Biochemist: A lone tyrosine sits among the charged side chains and leucines of this largely helical site on a DUF2203 domain-containing protein.

The target sequence is: MAPPKPAETKRRYFSVEEANKTLPLVRAIVTDIVRQWHAVNDLKQRLSAVKTERKRLSSDPYSEELAQSQAEMETEEERLASYIDELTKLGVELKGLDGLCDFYSIMDGREVFLCWRLGEPEVLHWHELNAGVAGRKTLASLAGSGSGAGKRPH

The starting minibinder, of 69 residues, is: SPIDFKPAGQLFEDMMKEFEEKIERLEELVEENGGDPELVEELEDVKQHKKELAKLFMAAMMRRIAAQQ

Modelled complex:
Amino acid sequence: MAPPKPAETKRRYFSVEEANKTLPLVRAIVTDIVRQWHAVNDLKQRLSAVKTERKRLSSDPYSEELAQSQAEMETEEERLASYIDELTKLGVELKGLDGLCDFYSIMDGREVFLCWRLGEPEVLHWHELNAGVAGRKTLASLAGSGSGAGKRPH
Amino acid sequence: SPIDFKPAGQLFEDMMKEFEEKIERLEELVEENGGDPELVEELEDVKQHKKELAKLFMAAMMRRIAAQQ
């Protein structure tokens, strides 16, 4: 039921139940992204330090080794990009390196985000598309406001 | 941890089973409705979705196994 759009792929909308069933895979991919980002960042810092050291020594007959290290870093950056693409293919948006993820959903006929952060055991929050994590609300308060006691959303 | 994937694997298997049940139901509906093109399209979409999720899960699992080596 997604609106028409120019993009080639339709946006995936999640129910709470679907988001929570997908969460083990999302958690795995997000963990891979965060780990790979740190690996790439560490490599960039080491490469920057090597370049500074070479400049101070005035010449280096091993400039080909530096070029190979730069190519290795670019390979690791491509791997990071592929992991991010995997998350995008699930229809999940990574909003930060703390592992904050948003799942498109529909509530009362309009688009919202279901919201989860790495380390949380399940998807328990939502927010308006433009509100971000500062506007996150619990799903339990939504289910309890107009429903019978004991009922849980998903 | 590579073993962390076991609970995720069990939950993922449950989701795959739900896909299989939905596919079986759609196959029955297609047959009951003379191959209705809209039902056939929905059936193919669900099959493709299941394939994509399985591929993503396998890729994530393989990365865990490789990290142990």

What stands behind the comparisons?

Structural biologist: Every structure is predicted, and every effect reflects a computed interface score, unconfirmed by experiment. Each round is compared with the best design so far, the parent sequence.

Biochemist: What do L11E and M15F do in the binder's first helix?

Structural biologist: Leu11 rests on the target's Pro24, while Met15 grazes its Lys21 and Thr22. Predicted binding is greatly reduced, and no reliable pose emerges. A charge probably suits the proline ring poorly, but either mutation could be responsible.

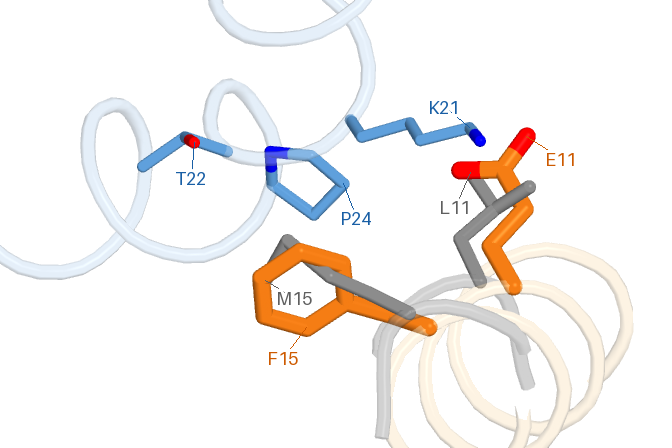
L11E and M15F are overlaid on the parent pose near target Lys21, Thr22 and Pro24, with old side chains gray, new ones orange and target residues blue. Throughout, dashed lines are the polar contacts of just the one model drawn; a bond that most other predictions lack is treated as absent in the text.

Biochemist: And K55R with R63E, in the second helix?

Structural biologist: Lys55 has no steady partner, whereas Arg63 lies against target Tyr83 and forms salt bridges with Asp32 and Glu86. The variant scores far below the parent sequence and cannot be placed with confidence. I suspect those target acids repel the new glutamate.

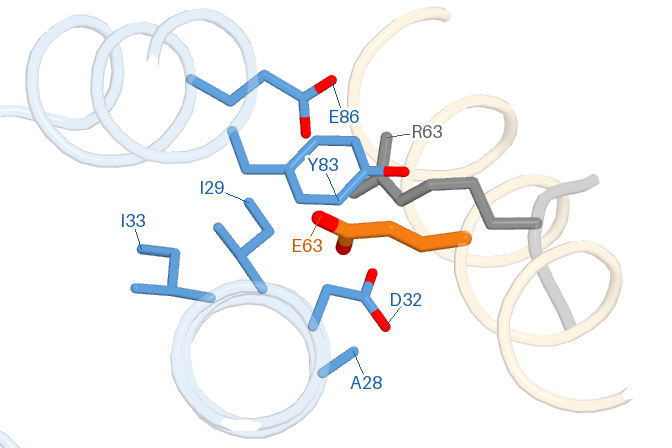
R63E is overlaid on the parent pose near target Asp32, Tyr83 and Glu86.

Biochemist: What about F5E with M15S?

Structural biologist: Phe5 leans on target Ala28, and Met15 brushes target Lys21 and Thr22. The predicted loss is large, leaving the pose uncertain. Both mutations remove hydrophobic surface, a plausible cause, though their effects cannot be separated.

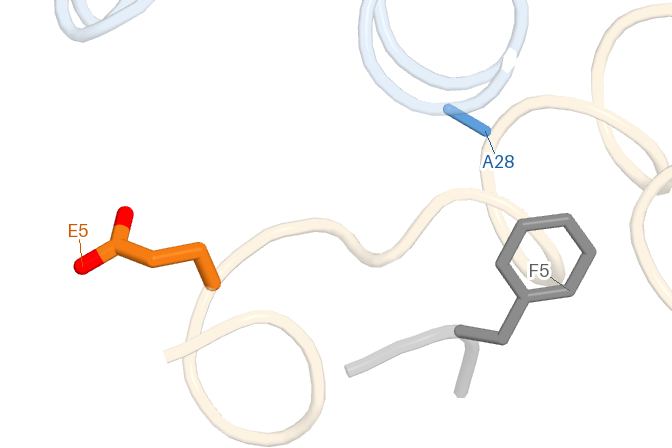
F5E is overlaid on the parent pose beside target Ala28.

Biochemist: How do F5Y and L56F fare?

Structural biologist: Phe5 has that Ala28 contact, and Leu56 sits against the target's Glu86 and Leu90. The modelled interface deteriorates sharply, with no dependable placement. Both side chains grow, so crowding is possible.

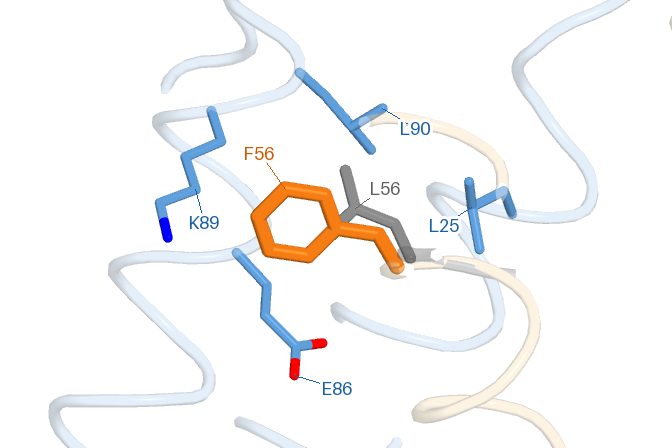
L56F is overlaid on the parent pose among target Leu25, Glu86, Lys89 and Leu90.

Biochemist: What happens with A8Q and R64S?

Structural biologist: Ala8 only skims target Pro24. Arg64 lies against target Ala28, hydrogen-bonds to its backbone and pairs with target Asp32. The predicted effect is strongly negative, and the pose is unresolved. Serine is short and neutral, so probably cannot replace arginine here, although A8Q may contribute.

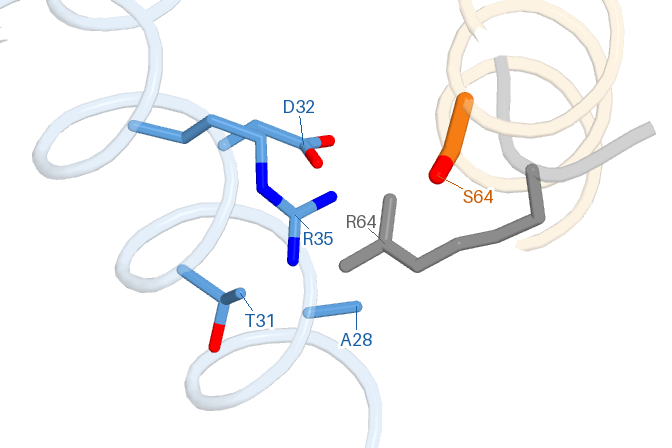
R64S is overlaid on the parent pose near target Ala28 and Asp32.

Biochemist: And A59G alone?

Structural biologist: Ala59 hardly reaches target Glu86. The variant scores far below the parent sequence, without a trustworthy pose. So faint a contact does not explain that; glycine may instead destabilize the helix.

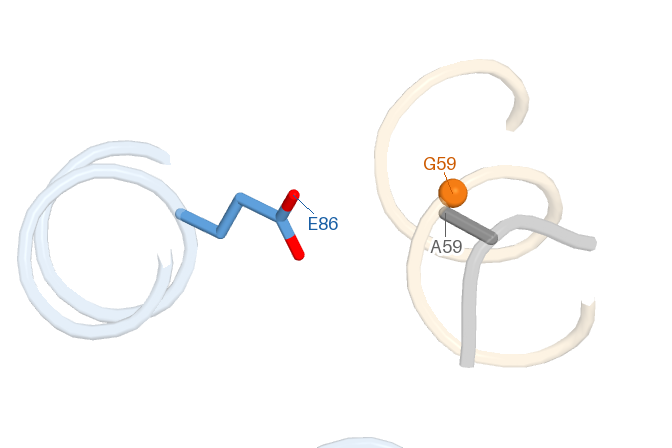
A59G is shown beside target Glu86.

Biochemist: What comes of L11M with A60E?

Structural biologist: Leu11 covers target Pro24, and Ala60 lightly touches target Leu25, Ala28 and Asp32. Predicted binding falls steeply, and no convincing arrangement appears. Glutamate may be too large or too close to Asp32, but this round does not isolate it.

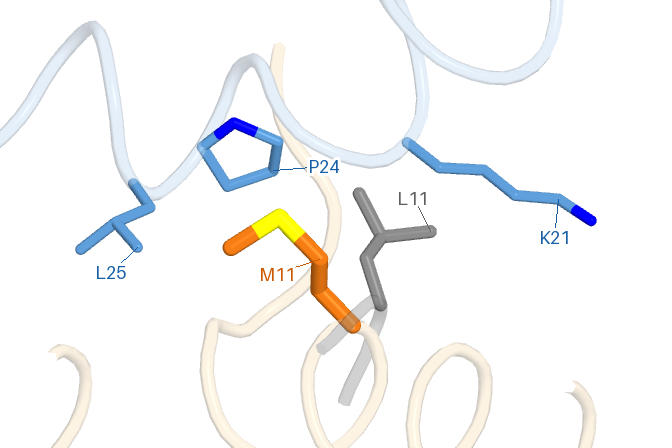
L11M is overlaid on the parent pose near target Lys21, Pro24 and Leu25.

Biochemist: What does R63E do by itself?

Structural biologist: It removes the arginine that meets the target's Asp32, Tyr83 and Glu86. The predicted loss is large, again without a reliable pose. This reversal needs no help from K55R, which supports the idea of repulsion at the acidic patch.

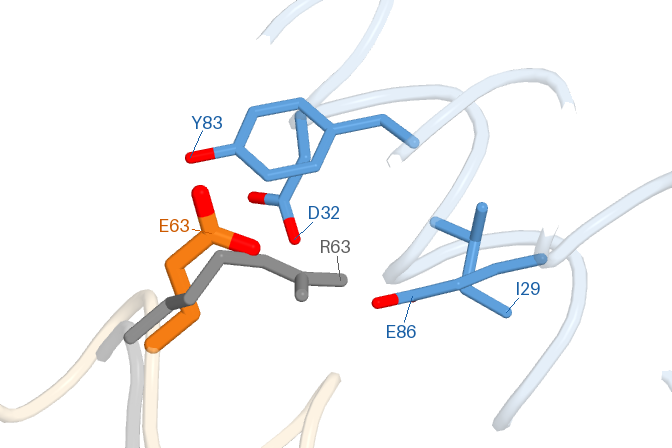
R63E is overlaid on the parent pose near target Ile29, Asp32, Tyr83 and Glu86.

Biochemist: How about L56A?

Structural biologist: Leu56 presses on target Glu86 and Leu90. The modelled interface improves greatly, and this becomes the parent sequence. Ala56 keeps the Leu90 contact, the binder shifts, and its Phe5 leaves target Ala28. A small residue probably lets the helices settle together, consistent with the loss in the round containing L56F.

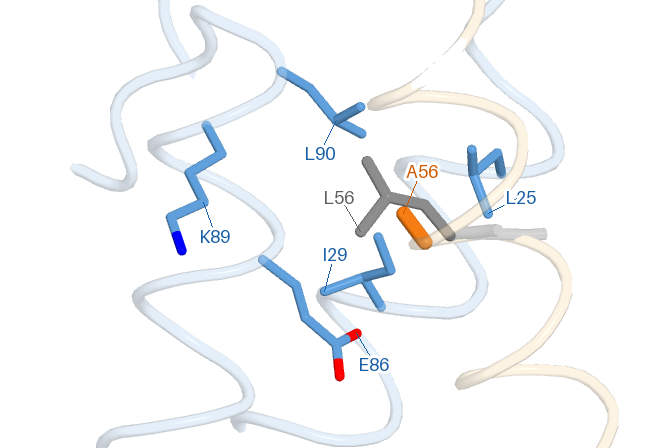
L56A is shown among target Leu25, Glu86, Lys89 and Leu90.

Biochemist: With Ala56 in place, what do E18R and L53F do?

Structural biologist: The binder's Glu18 forms a salt bridge with target Lys21, and its Leu53 touches target Leu90. The predicted effect is strongly negative, with no credible pose. Arginine facing lysine could be repulsive, though this pair alone cannot assign the cause.

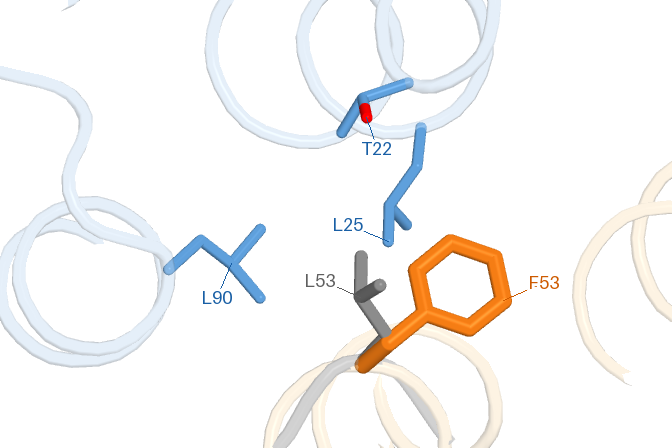
L53F is overlaid on the parent pose near target Thr22, Leu25 and Leu90.

Biochemist: And L53F paired with P7E?

Structural biologist: Leu53 meets target Leu90, while Pro7 has no lasting contact. There is a large predicted gain, and both mutations carry forward. Phe53 spans the target's Thr22, Leu25 and Leu90, while Glu7 finds no steady partner. Binder Met15 now rests on target Lys21, and binder His49 loses its hydrogen bond to target Arg12. The ring plausibly fills hydrophobic space, though replacing proline may also help. This points to E18R as the likelier problem in the previous round.

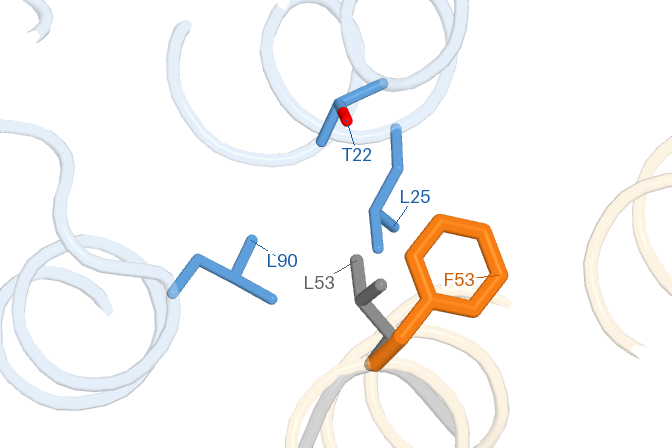
L53F is shown with target Thr22, Leu25 and Leu90.

Biochemist: What about E52W with F53I?

Structural biologist: Glu52 lies along target Lys89, and Phe53 has the contacts just described. Predicted binding is reduced. Trp52 still meets Lys89, and Ile53 retains target Leu25 and Leu90 but misses Thr22. Binder Ala56 gains target Leu25, while binder Met15 leaves target Lys21. Isoleucine's shorter reach may matter, though tryptophan could share the responsibility.

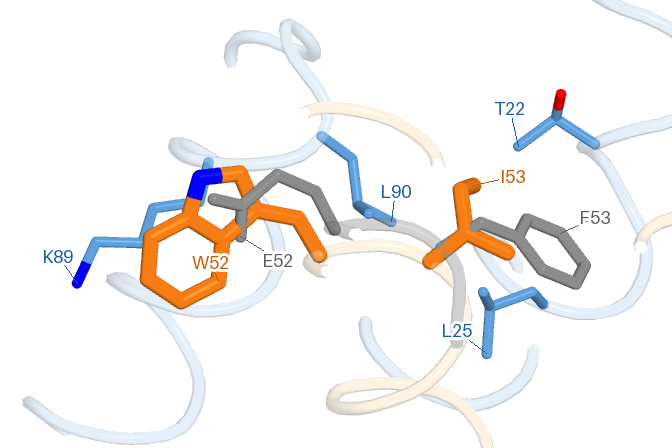
F53I and E52W are shown with target Thr22, Leu25, Lys89 and Leu90.

Biochemist: How does M15W compare?

Structural biologist: Met15 rests on target Lys21. The modelled interface deteriorates severely. Yet Trp15 touches target Lys21 and Thr22 and hydrogen-bonds to the Lys21 backbone, and binder His49 regains its bond to target Arg12. A salt bridge from binder Glu41 to target Lys10 disappears, but the contacts do not clearly explain so large a loss.

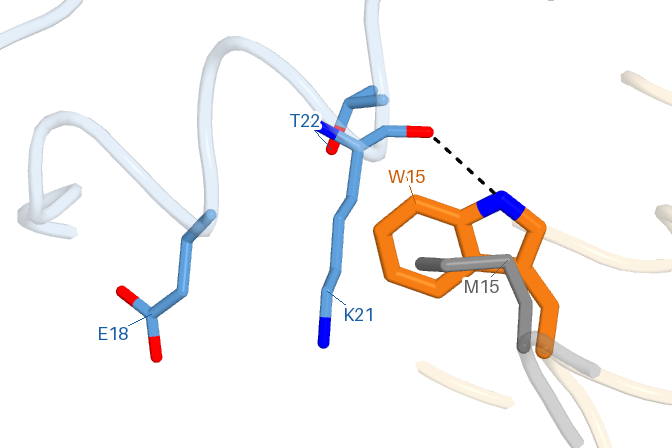
M15W is shown near target Glu18, Lys21 and Thr22.

Biochemist: What follows from A8I and L11G?

Structural biologist: Ala8 has no consistent contact at this stage, and Leu11 sits on target Pro24. The predicted effect is positive, so both join the parent sequence. In a shifted pose, Ile8 covers target Pro24 and Leu25, while Gly11 just grazes target Lys21. The binder's Glu7, Asp14 and Met15 gain the target's Pro24, Lys21 and Glu18, respectively. Its Glu52, Phe53 and Arg63 stop packing against target Lys89, Leu25 and Asp32, in that order. Moving bulk one helical turn may seat the first helix better, but the credit belongs to the pair.

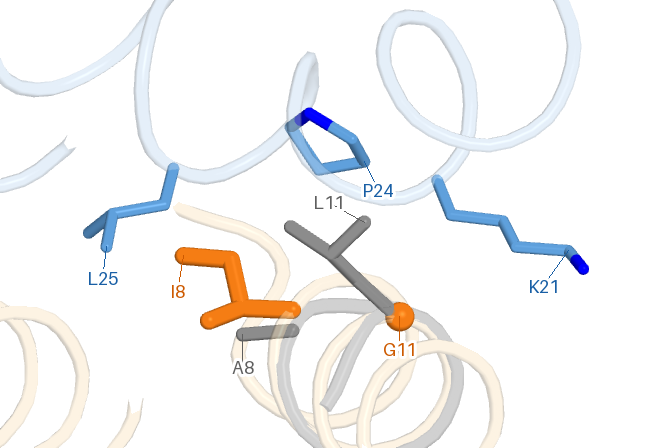
A8I and L11G are shown near target Lys21, Pro24 and Leu25, with the old binder overlaid on the new pose.

Biochemist: And D45N?

Structural biologist: Asp45 lies against Lys10 in a target loop. Predicted binding is essentially unchanged, and the parent sequence stays. Asn45 makes the same contact, suggesting that the charge matters little here.

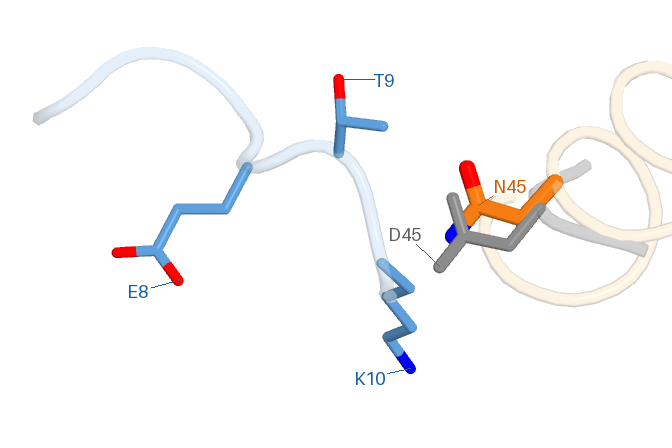
D45N is shown beside target Glu8, Thr9 and Lys10.

Biochemist: What does A60R do?

Structural biologist: Ala60 now nestles against target Leu25 and Glu86. The variant scores far below the parent sequence. Arg60 reaches the target's Leu25 and Ile29 and forms salt bridges with its Asp32 and Glu86, while binder Arg63 gains bonds to target Asp32 and Tyr83. However, the pose moves: binder Ile8 and Phe57 lose target Leu25, and binder Ala56 loses target Lys89. The long side chain probably disrupts packing that the new salt bridges cannot make up for, which also fits the round containing A60E.

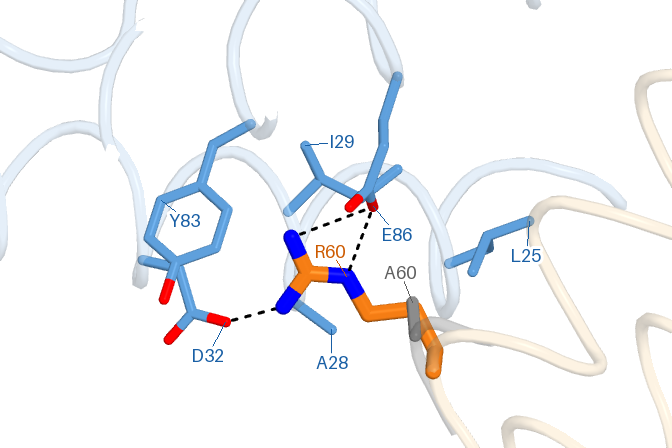
A60R is shown near target Leu25, Ile29, Asp32 and Glu86, with the old binder overlaid on the new pose.

Biochemist: How about F57Y with R63E?

Structural biologist: Phe57 contacts target Leu25 and Leu90. Arg63, though near the target's like-charged Arg79, hydrogen-bonds to its Ser82, leans on Tyr83 and pairs with Glu86. The predicted loss is large, and the placement is uncertain. R63E alone is damaging in an earlier background, so this says little about tyrosine.

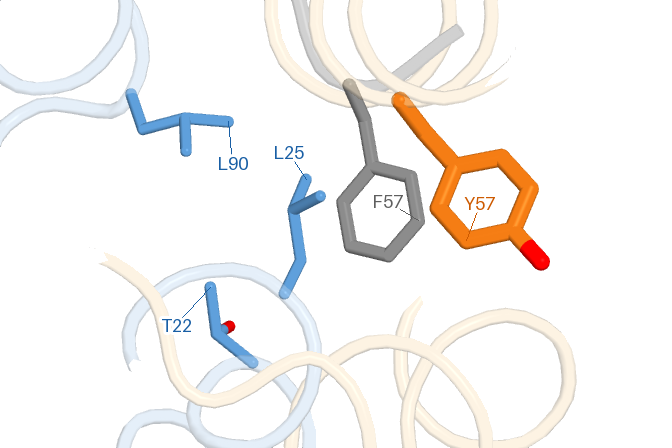
F57Y is overlaid on the parent pose near target Thr22, Leu25 and Leu90.

Biochemist: And K22V?

Structural biologist: Binder Lys22 forms a salt bridge with the target's Glu18. Predicted binding is sharply reduced, with no dependable pose. Valine cannot make that pairing and is less suited to helices; either could explain the result.

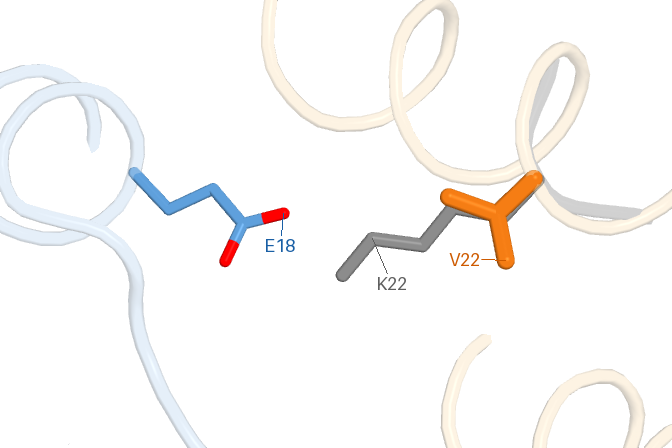
K22V is overlaid on the parent pose beside target Glu18.

Biochemist: Which design ranks highest overall?

Structural biologist: The one carrying P7E, A8I, L11G, L53F and L56A. It scores far above the start, and its interface is confidently predicted.

Its sequence is: SPIDFKEIGQGFEDMMKEFEEKIERLEELVEENGGDPELVEELEDVKQHKKEFAKAFMAAMMRRIAAQQ

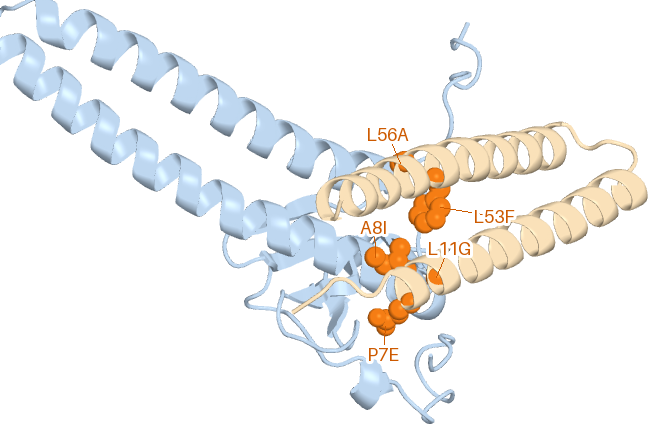
The whole final complex is shown with the target pale blue, the binder pale orange and side chains that differ from the start as orange spheres.

Biochemist: So what does this target want from a binder?

Structural biologist: The predictions favor hydrophobic cover for the target's Pro24, Leu25 and Leu90, supplied by binder Ile8, in combination with Gly11, and the rings of Phe53 and Phe57. Beside those rings, they favor alanine at binder positions 56 and 60, where the helices appear to need room, and over glycine at 59.

Around that core, they favor complementary charges: binder Arg63 and Arg64 toward the acidic patch of target Asp32 and Glu86, binder Glu18 toward target Lys21, and binder Lys22 toward target Glu18. Single mutations support the roles of binder positions 22 and 63, while the case for 18 and 64 rests on paired changes. The predictions argue against reversing or removing those charges, adding bulk at 56 or 60, or replacing binder Met15 with tryptophan, even when a larger side chain makes new contacts.